How does a small helical protein hold on to a surface where greasy and charged groups lie side by side? This site mixes phenylalanines and leucines with acids, arginines and exposed loop backbone, so a binder has to cover the hydrocarbon without stranding the polar groups. The target is HigA, an addiction module antidote protein from Alphaproteobacteria. Every structure and outcome here comes from a model's calculations, and none from an experiment.

The target sequence: MLKSPITTDDLLPNPHPGAGFREDLFEAGDISIEETAAATGLSVNALNGFLDGTHRVDADFDLRFGRYFGFSKGFFLRLQNAYDLEEVQRAAGAEIDRIQPRVEHAA

The starting design, an 84-residue minibinder: PGEALVKYFLEQILGHSAPQEVIEKLTPKVMDLIRATINESAETVEQKLHDLLKENGVELPIDSEQFQNLLEAVLKIKEMIRAQ

Backbone model:
């Protein structure tokens, strides 16, 4: 029943770390979402979308959020890319593996 | 505190490399590692994390992108806990 239906950008299933950030930093810690928005220039809507796992990370988000919390540049983009690649591989990997590489091997 | 982040990073980074049951077992062990190393160097955490994964059947080379991403996450969670 609770299988994630996501094939669009509107609803991404959460294995993103955003829910962990909500629980461990915002709900249990001293950090408010409003304060984070003010410090980073991200909207509250963008932050909530990340925390809920419903919004994609873009470079602007990665650089702002990552710098504020001390992650390396591109960290969240790398995690999102790995997730996206694995989801496509899961859904269509057999088909993709049948594609013949154009680069020939020396005989 | 920190365990939810640990679980989600393990799922994100290892979810296609290890069964969910291994991730569930690793989550509290990574938290114990963080607490046990709260005053230790990043190099010590790196080696102990690598050993912990290997002991639980997860073979990731230390120089792999998967391992380095996980190490960065673990070190950040350690910093957050230490700053509390």
């Amino acid at each position: 029943m609770l299988k994630s239906p996501i094939t669009t950008d509107d609803l991404l299933p959460n294995p993103h770390p955003g829910a962990g950030f909500r629980e461990d930093l915002f709900e249990a810690g001293d950090i408010s979402i409003e304060e984070t928005a003010a410090a980073t220039g991200l909207s509250v809507n963008a932050l909530n979308g990340f925390l809920d796992g419903t919004h994609r990370v873009d470079a602007d988000f990665d650089l702002r959020f990552g710098r504020y919390f001390g992650f390396s540049k591109g960290f969240f983009l790398r995690l999102q890319n790995a997730y996206d690649l694995e989801e496509v591989q899961r859904a269509a990997g057999a088909e993709i593996d049948r594609i013949q590489p154009r680069v020939e091997h020396a005989a | 505190p920190g365990e939810a982040l640990v679980k989600y990073f393990l799922e994100q980074i290892l979810g296609h490399s290890a069964p969910q049951e291994v991730i569930e077992k690793l989550t509290p062990k990574v938290m114990d590692l963080i607490r046990a190393t709260i005053n230790e160097s990043a190099e010590t955490v790196e080696q102990k994390l690598h050993d912990l994964l290997k002991e639980n059947g997860v073979e990731l080379p230390i120089d792999s992108e998967q391992f380095q991403n996980l190490l960065e996450a673990v070190l950040k969670i350690k910093e957050m806990i230490r700053a509390q």

Each variant is compared with the template, meaning the best design so far. Swaps are always in the binder, and the residues they touch are the target's.

We begin with Glu72 to Ser. From helix 4, the glutamate hydrogen-bonds to the target's Ser72, backbone included, lies against Phe75 and forms a salt bridge with Arg78. The swap is predicted to destabilize the complex severely. The model finds no convincing placement, probably because serine is too short to reach those partners.

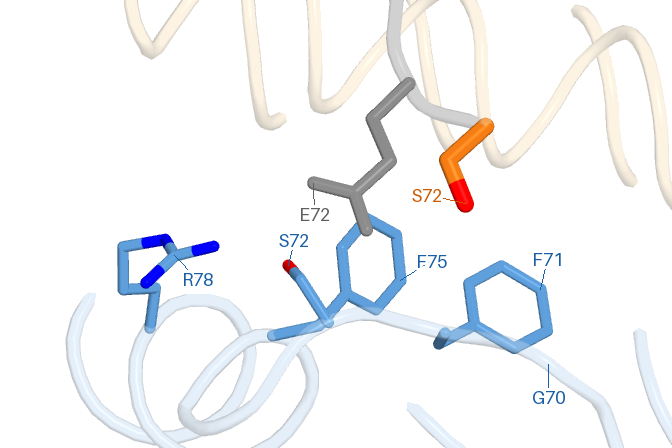
Glu72 to Ser near the target's Ser72, Phe75 and Arg78, with the old side chain gray, the new one orange and target residues blue. Dashes in these pictures mark polar contacts in a single prediction; the text goes by what most predictions agree on, which may be fewer bonds.

Next is His16 to Arg, in a loop, where histidine touches Glu86 and hydrogen-bonds to Arg90. Predicted stability hardly moves, so the template stays. Arginine gains a salt bridge with Glu86 but sits near the positive Arg90, and the effects may cancel.

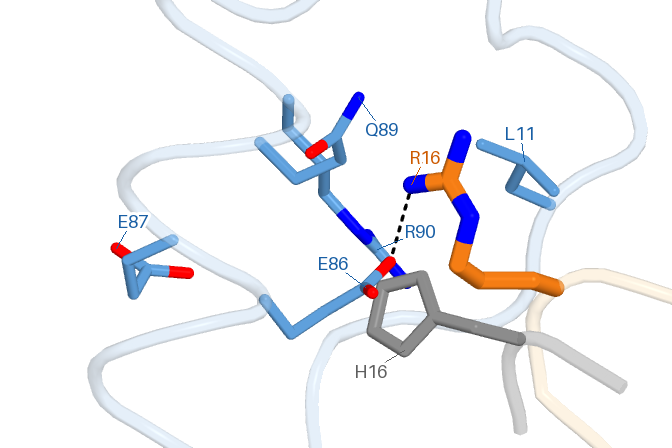
His16 to Arg beside the target's Glu86 and Arg90.

Now take Pro1 to Phe with Phe9 to Trp. The proline only grazes Asp24, while Phe9, in helix 1, nestles among Phe21, Phe71, Phe75 and Leu79. By the model, binding is about as likely as before, and neither swap is kept. Phe1 reaches Asp24 and Ala28, and Trp9 keeps the aromatic partners but loses Leu79. Extra bulk seems to buy nothing overall.

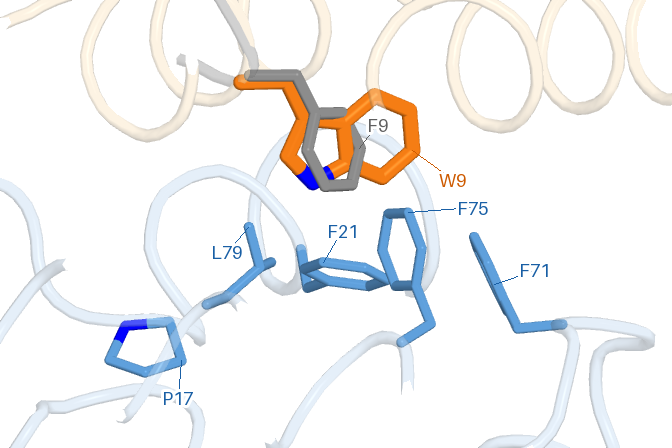
Phe9 to Trp among the target's Phe21, Phe71, Phe75 and Leu79.

Another variant combines Leu5 to Arg and Glu65 to Tyr. Leu5 rests on Gly20 and Phe21, with its backbone hydrogen-bonded to Asp24; Glu65 just brushes Arg78. This one is far less likely to bind, by the model, and has no reliable pose. Burying a charge against Phe21 could be costly, though the tyrosine may share the blame.

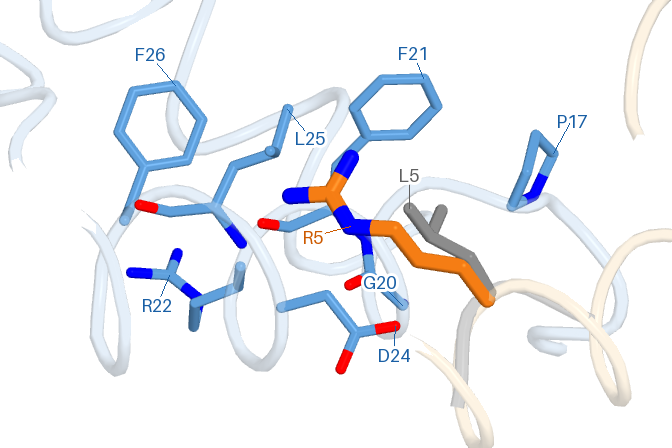
Leu5 to Arg, drawn in the template's pose near the target's Gly20, Phe21 and Asp24.

Glu72 to Leu puts hydrocarbon in place of the acid that links Ser72 and Arg78 on the target. The prediction is a sharp destabilization, with no trustworthy placement. Leucine could in principle cover Phe75, but it cannot accept hydrogen bonds, which suggests that covering the ring is not enough.

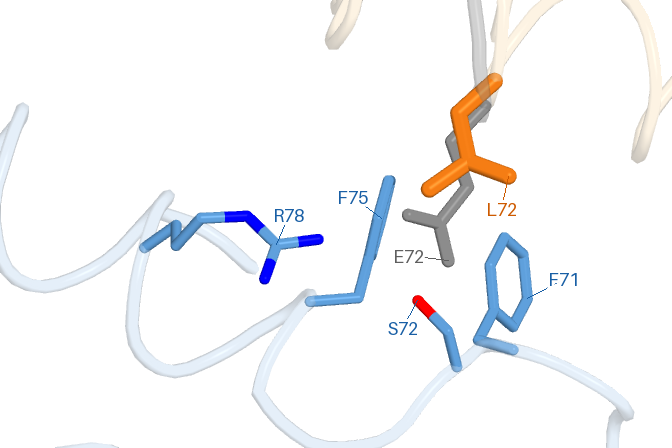
Glu72 to Leu facing the target's Ser72, Phe75 and Arg78.

What about Gln12 to Glu together with Glu72 to His? Gln12 touches Tyr83 and hydrogen-bonds to the backbone of Leu79, and Glu72 has the partners we just met. Binding becomes much less likely in the model, and the pose is uncertain. Histidine lacks the negative charge and glutamate lacks glutamine's hydrogen-bond donor, so either could be responsible.

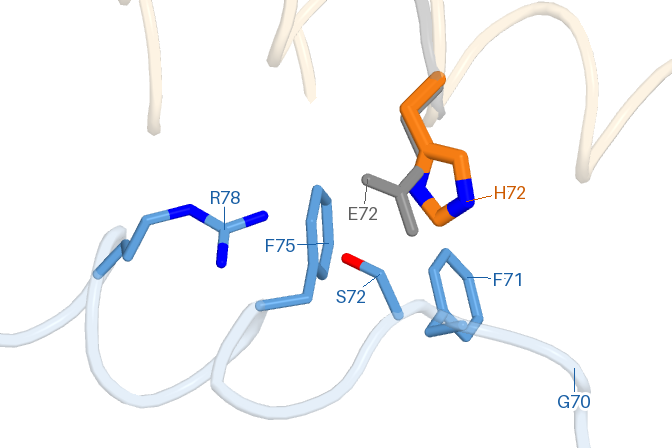
Glu72 to His, drawn in the template's pose near the target's Ser72, Phe75 and Arg78.

Met80 to Val shortens a helix 4 residue that leans on Leu25. The complex is predicted to be about equally stable, and the template is unchanged. Valine still reaches Leu25, as the binder's Leu5 now does too, so a smaller hydrophobe apparently suffices.

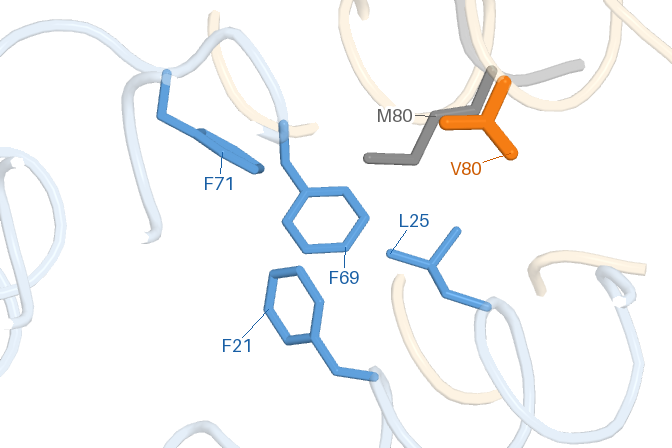
Met80 to Val next to the target's Leu25.

Then comes Leu5 to His with Ala73 to Ser. The leucine covers Gly20 and Phe21, and the alanine skims Phe71 and Phe75. The model makes this variant far less likely to bind and cannot place it with confidence. Both swaps bring polarity to aromatic surface, a plausible cost that we cannot divide between them.

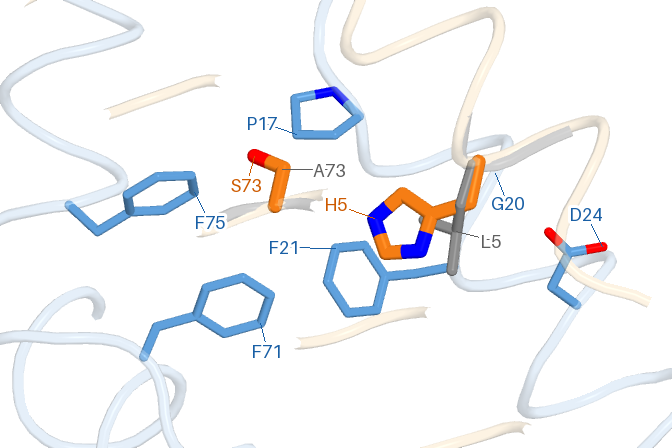
Leu5 to His and Ala73 to Ser, drawn in the template's pose near the target's Phe21, Asp24, Phe71 and Phe75.

Tyr8 to Lys, paired with Glu72 to Ala, replaces a ring lying over Pro17 and Gly20 along with the acid bonded to the target's Ser72. Strong destabilization is predicted, and no dependable pose emerges. Losing Glu72 could explain that alone, so we learn little about the lysine.

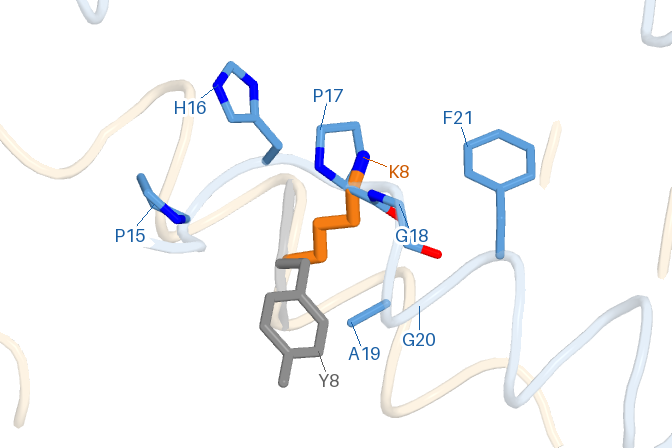
Tyr8 to Lys, drawn in the template's pose near the target's Pro17 and Gly20.

Consider Ile13 to Leu with Lys76 to Leu. Ile13 contacts Leu79, while Lys76 lies along Phe71 and hydrogen-bonds to the backbone of Phe69 and Gly70. The pair is predicted to destabilize the complex and is set aside. Leu13 scarcely reaches Leu79, and Leu76 touches the phenylalanines without the hydrogen bonds. Either loss might matter.

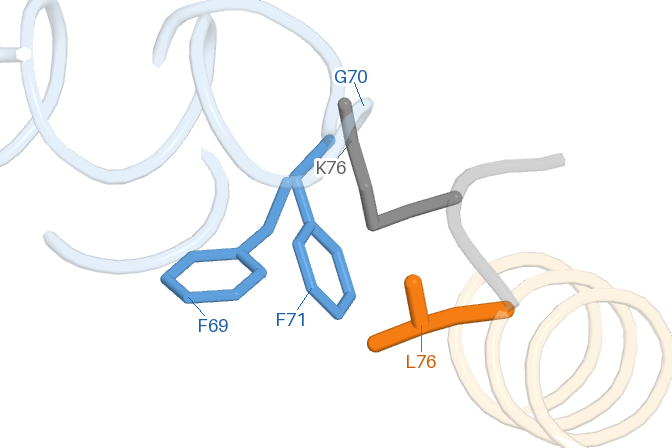
Lys76 to Leu beside the target's Phe69, Gly70 and Phe71.

We turn to Tyr8 to Met with Gln20 to Lys. The tyrosine covers Pro17 and Gly20, and Gln20, in helix 2, has no lasting partner. This variant is more likely to bind, by the model, and becomes the template. Met8 settles against Pro15, Ala19 and Phe21, and the binder's Gln12 picks up Pro15. A flexible hydrophobe may fit better here, although Lys20, still without steady contact, could contribute.

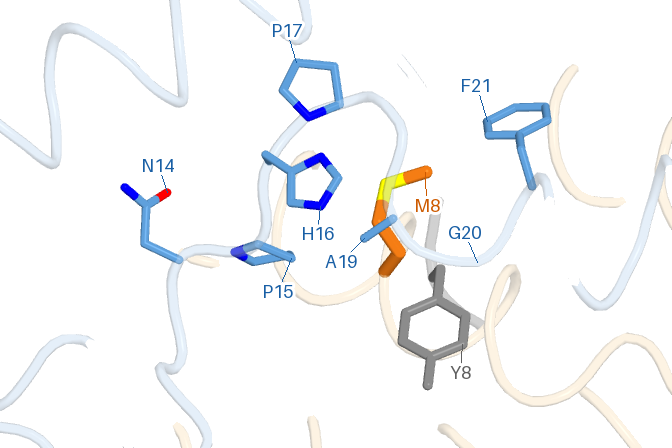
Tyr8 to Met near the target's Pro15, Pro17, Ala19 and Phe21.

Glu72 to Asp keeps the charge and removes a methylene. In this template, the glutamate bonds to the target's Ser72 and rests on Phe75, without the Arg78 salt bridge. The swap is predicted to destabilize the complex greatly, so Glu72 stays. Aspartate makes only glancing contact and loses the hydrogen bonds. Charge alone seems insufficient without the reach.

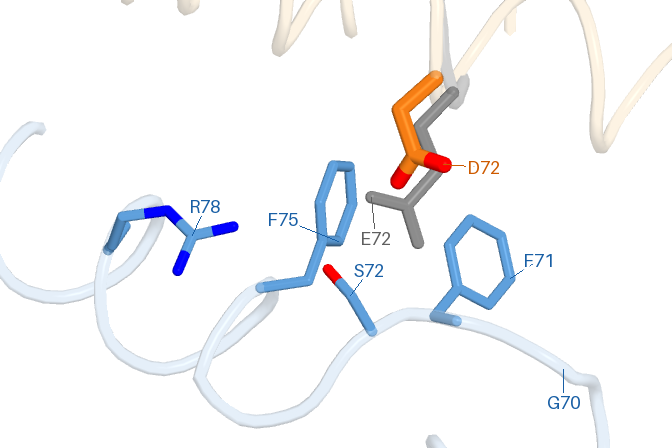
Glu72 to Asp near the target's Phe71, Ser72 and Phe75.

Now we have Met8 to Tyr with Gln12 to Leu. Met8 contacts Pro15, Ala19 and Phe21; Gln12 touches Leu79 and bonds to the Pro15 backbone. By the model, the result is less likely to bind, and we keep the template. Tyrosine bonds to the Pro17 backbone and leucine contacts Pro17 and Leu79, but both let go of Pro15, which may be the cost.

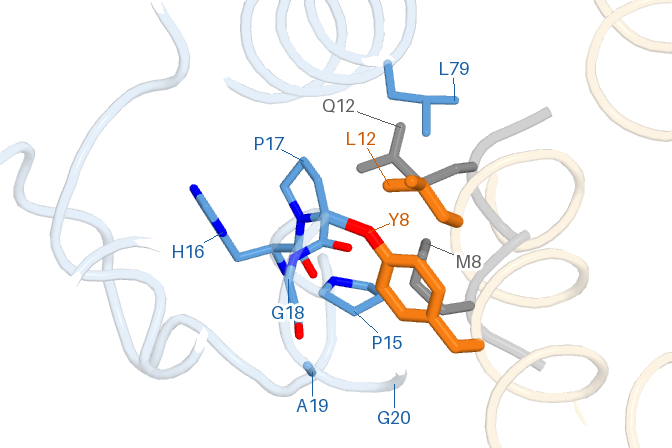
Met8 to Tyr and Gln12 to Leu near the target's Pro15, Pro17 and Leu79.

Ala4 to Tyr enlarges a residue whose backbone hydrogen-bonds to Asp24. Predicted stability is essentially level, so the alanine remains. The bond survives and the ring adds Gly20 and Glu23, but Met8 loses the target's Phe21, perhaps offsetting the gain.

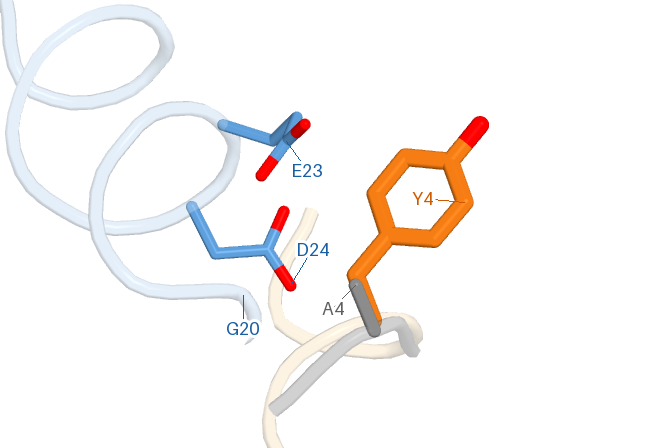
Ala4 to Tyr beside the target's Gly20, Glu23 and Asp24.

Glu11 to Val changes a helix 1 acid that sits against Pro15. It is predicted to stabilize the complex, and this is our new template. Valine touches both Leu12 and Pro15 on the target, a nonpolar stretch that probably suits it better than a carboxylate. The binder's Lys20 also gains a backbone-to-backbone hydrogen bond with Asp10.

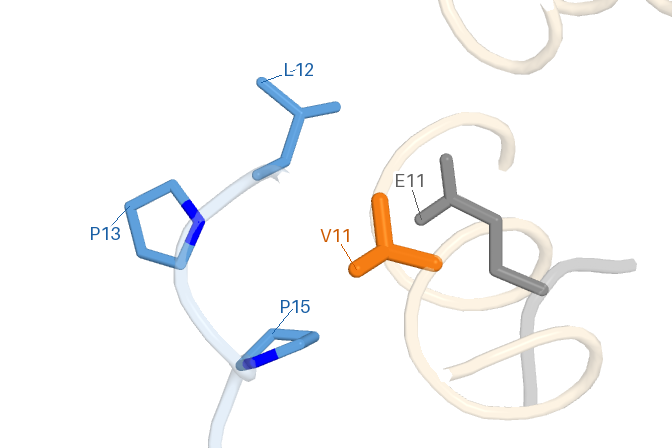
Glu11 to Val against the target's Leu12 and Pro15.

Next we pair Lys7 to Val with His16 to Arg. The lysine grazes the target's Leu12, and the histidine now contacts Leu11, Glu86 and Gln89. Binding is more likely, by the model, and both swaps join the template. Val7 has no steady partner, Arg16 forms a salt bridge with Glu86 while still near Arg90, and Met8 gains Leu79. Arginine alone was neutral earlier, so the benefit could come from the valine, the changed surroundings or both.

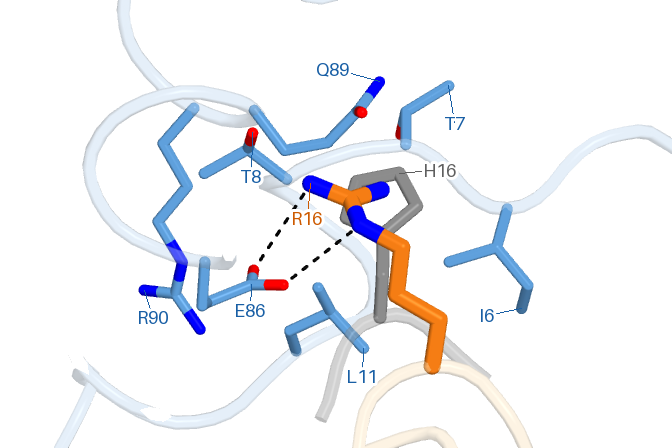
His16 to Arg among the target's Leu11, Glu86, Gln89 and Arg90.

Glu24 to Tyr alters a helix 2 residue at the fringe of the target's Leu12. The model predicts no real change in stability, and the swap is not kept. The ring settles on that leucine while Met8 loses Leu79, possibly an even trade.

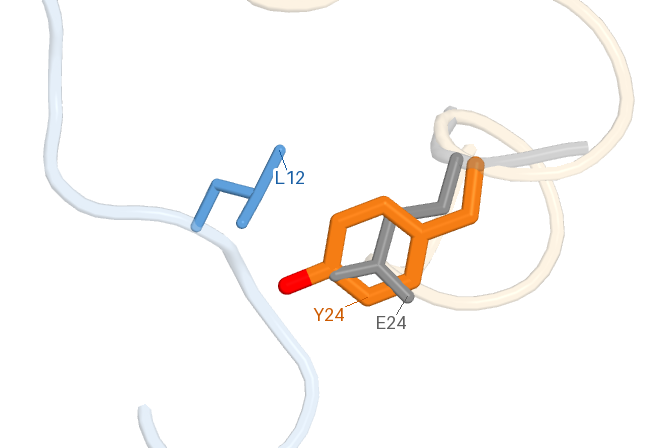
Glu24 to Tyr next to the target's Leu12.

The best design overall carries Lys7 to Val, Tyr8 to Met, Glu11 to Val, His16 to Arg and Gln20 to Lys. By the model, it is far more likely to bind than the starting design, and its interface is confidently predicted.

Its sequence: PGEALVVMFLVQILGRSAPKEVIEKLTPKVMDLIRATINESAETVEQKLHDLLKENGVELPIDSEQFQNLLEAVLKIKEMIRAQ

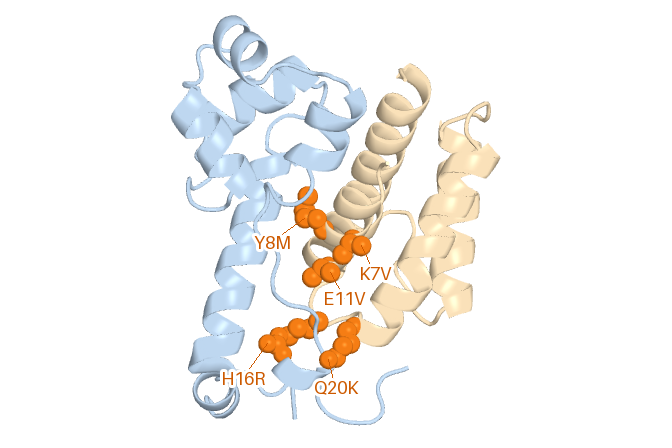
The final complex, with the target pale blue, the binder pale orange and side chains that differ from the start as orange spheres.

So what does this target want? The predictions favor glutamate at binder position 72, apparently for its ability to reach the target's Ser72 and accept hydrogen bonds; serine, leucine and even aspartate are to be avoided. They favor valine over an acid at position 11, facing the target's Leu12 and Pro15.

Swaps made in pairs support the rest more tentatively. The predictions favor nonpolar residues at binder positions 5, 8, 9 and 13, over the target's Phe21, Phe75 and Leu79, with methionine at 8 and no charged or polar replacement for Leu5. They favor keeping Gln12 and Lys76 as donors to the target's backbone, and they accommodate Arg16 beside Glu86. Extra aromatic bulk at the edges, at positions 1, 4 and 24, brings more contact but no predicted gain.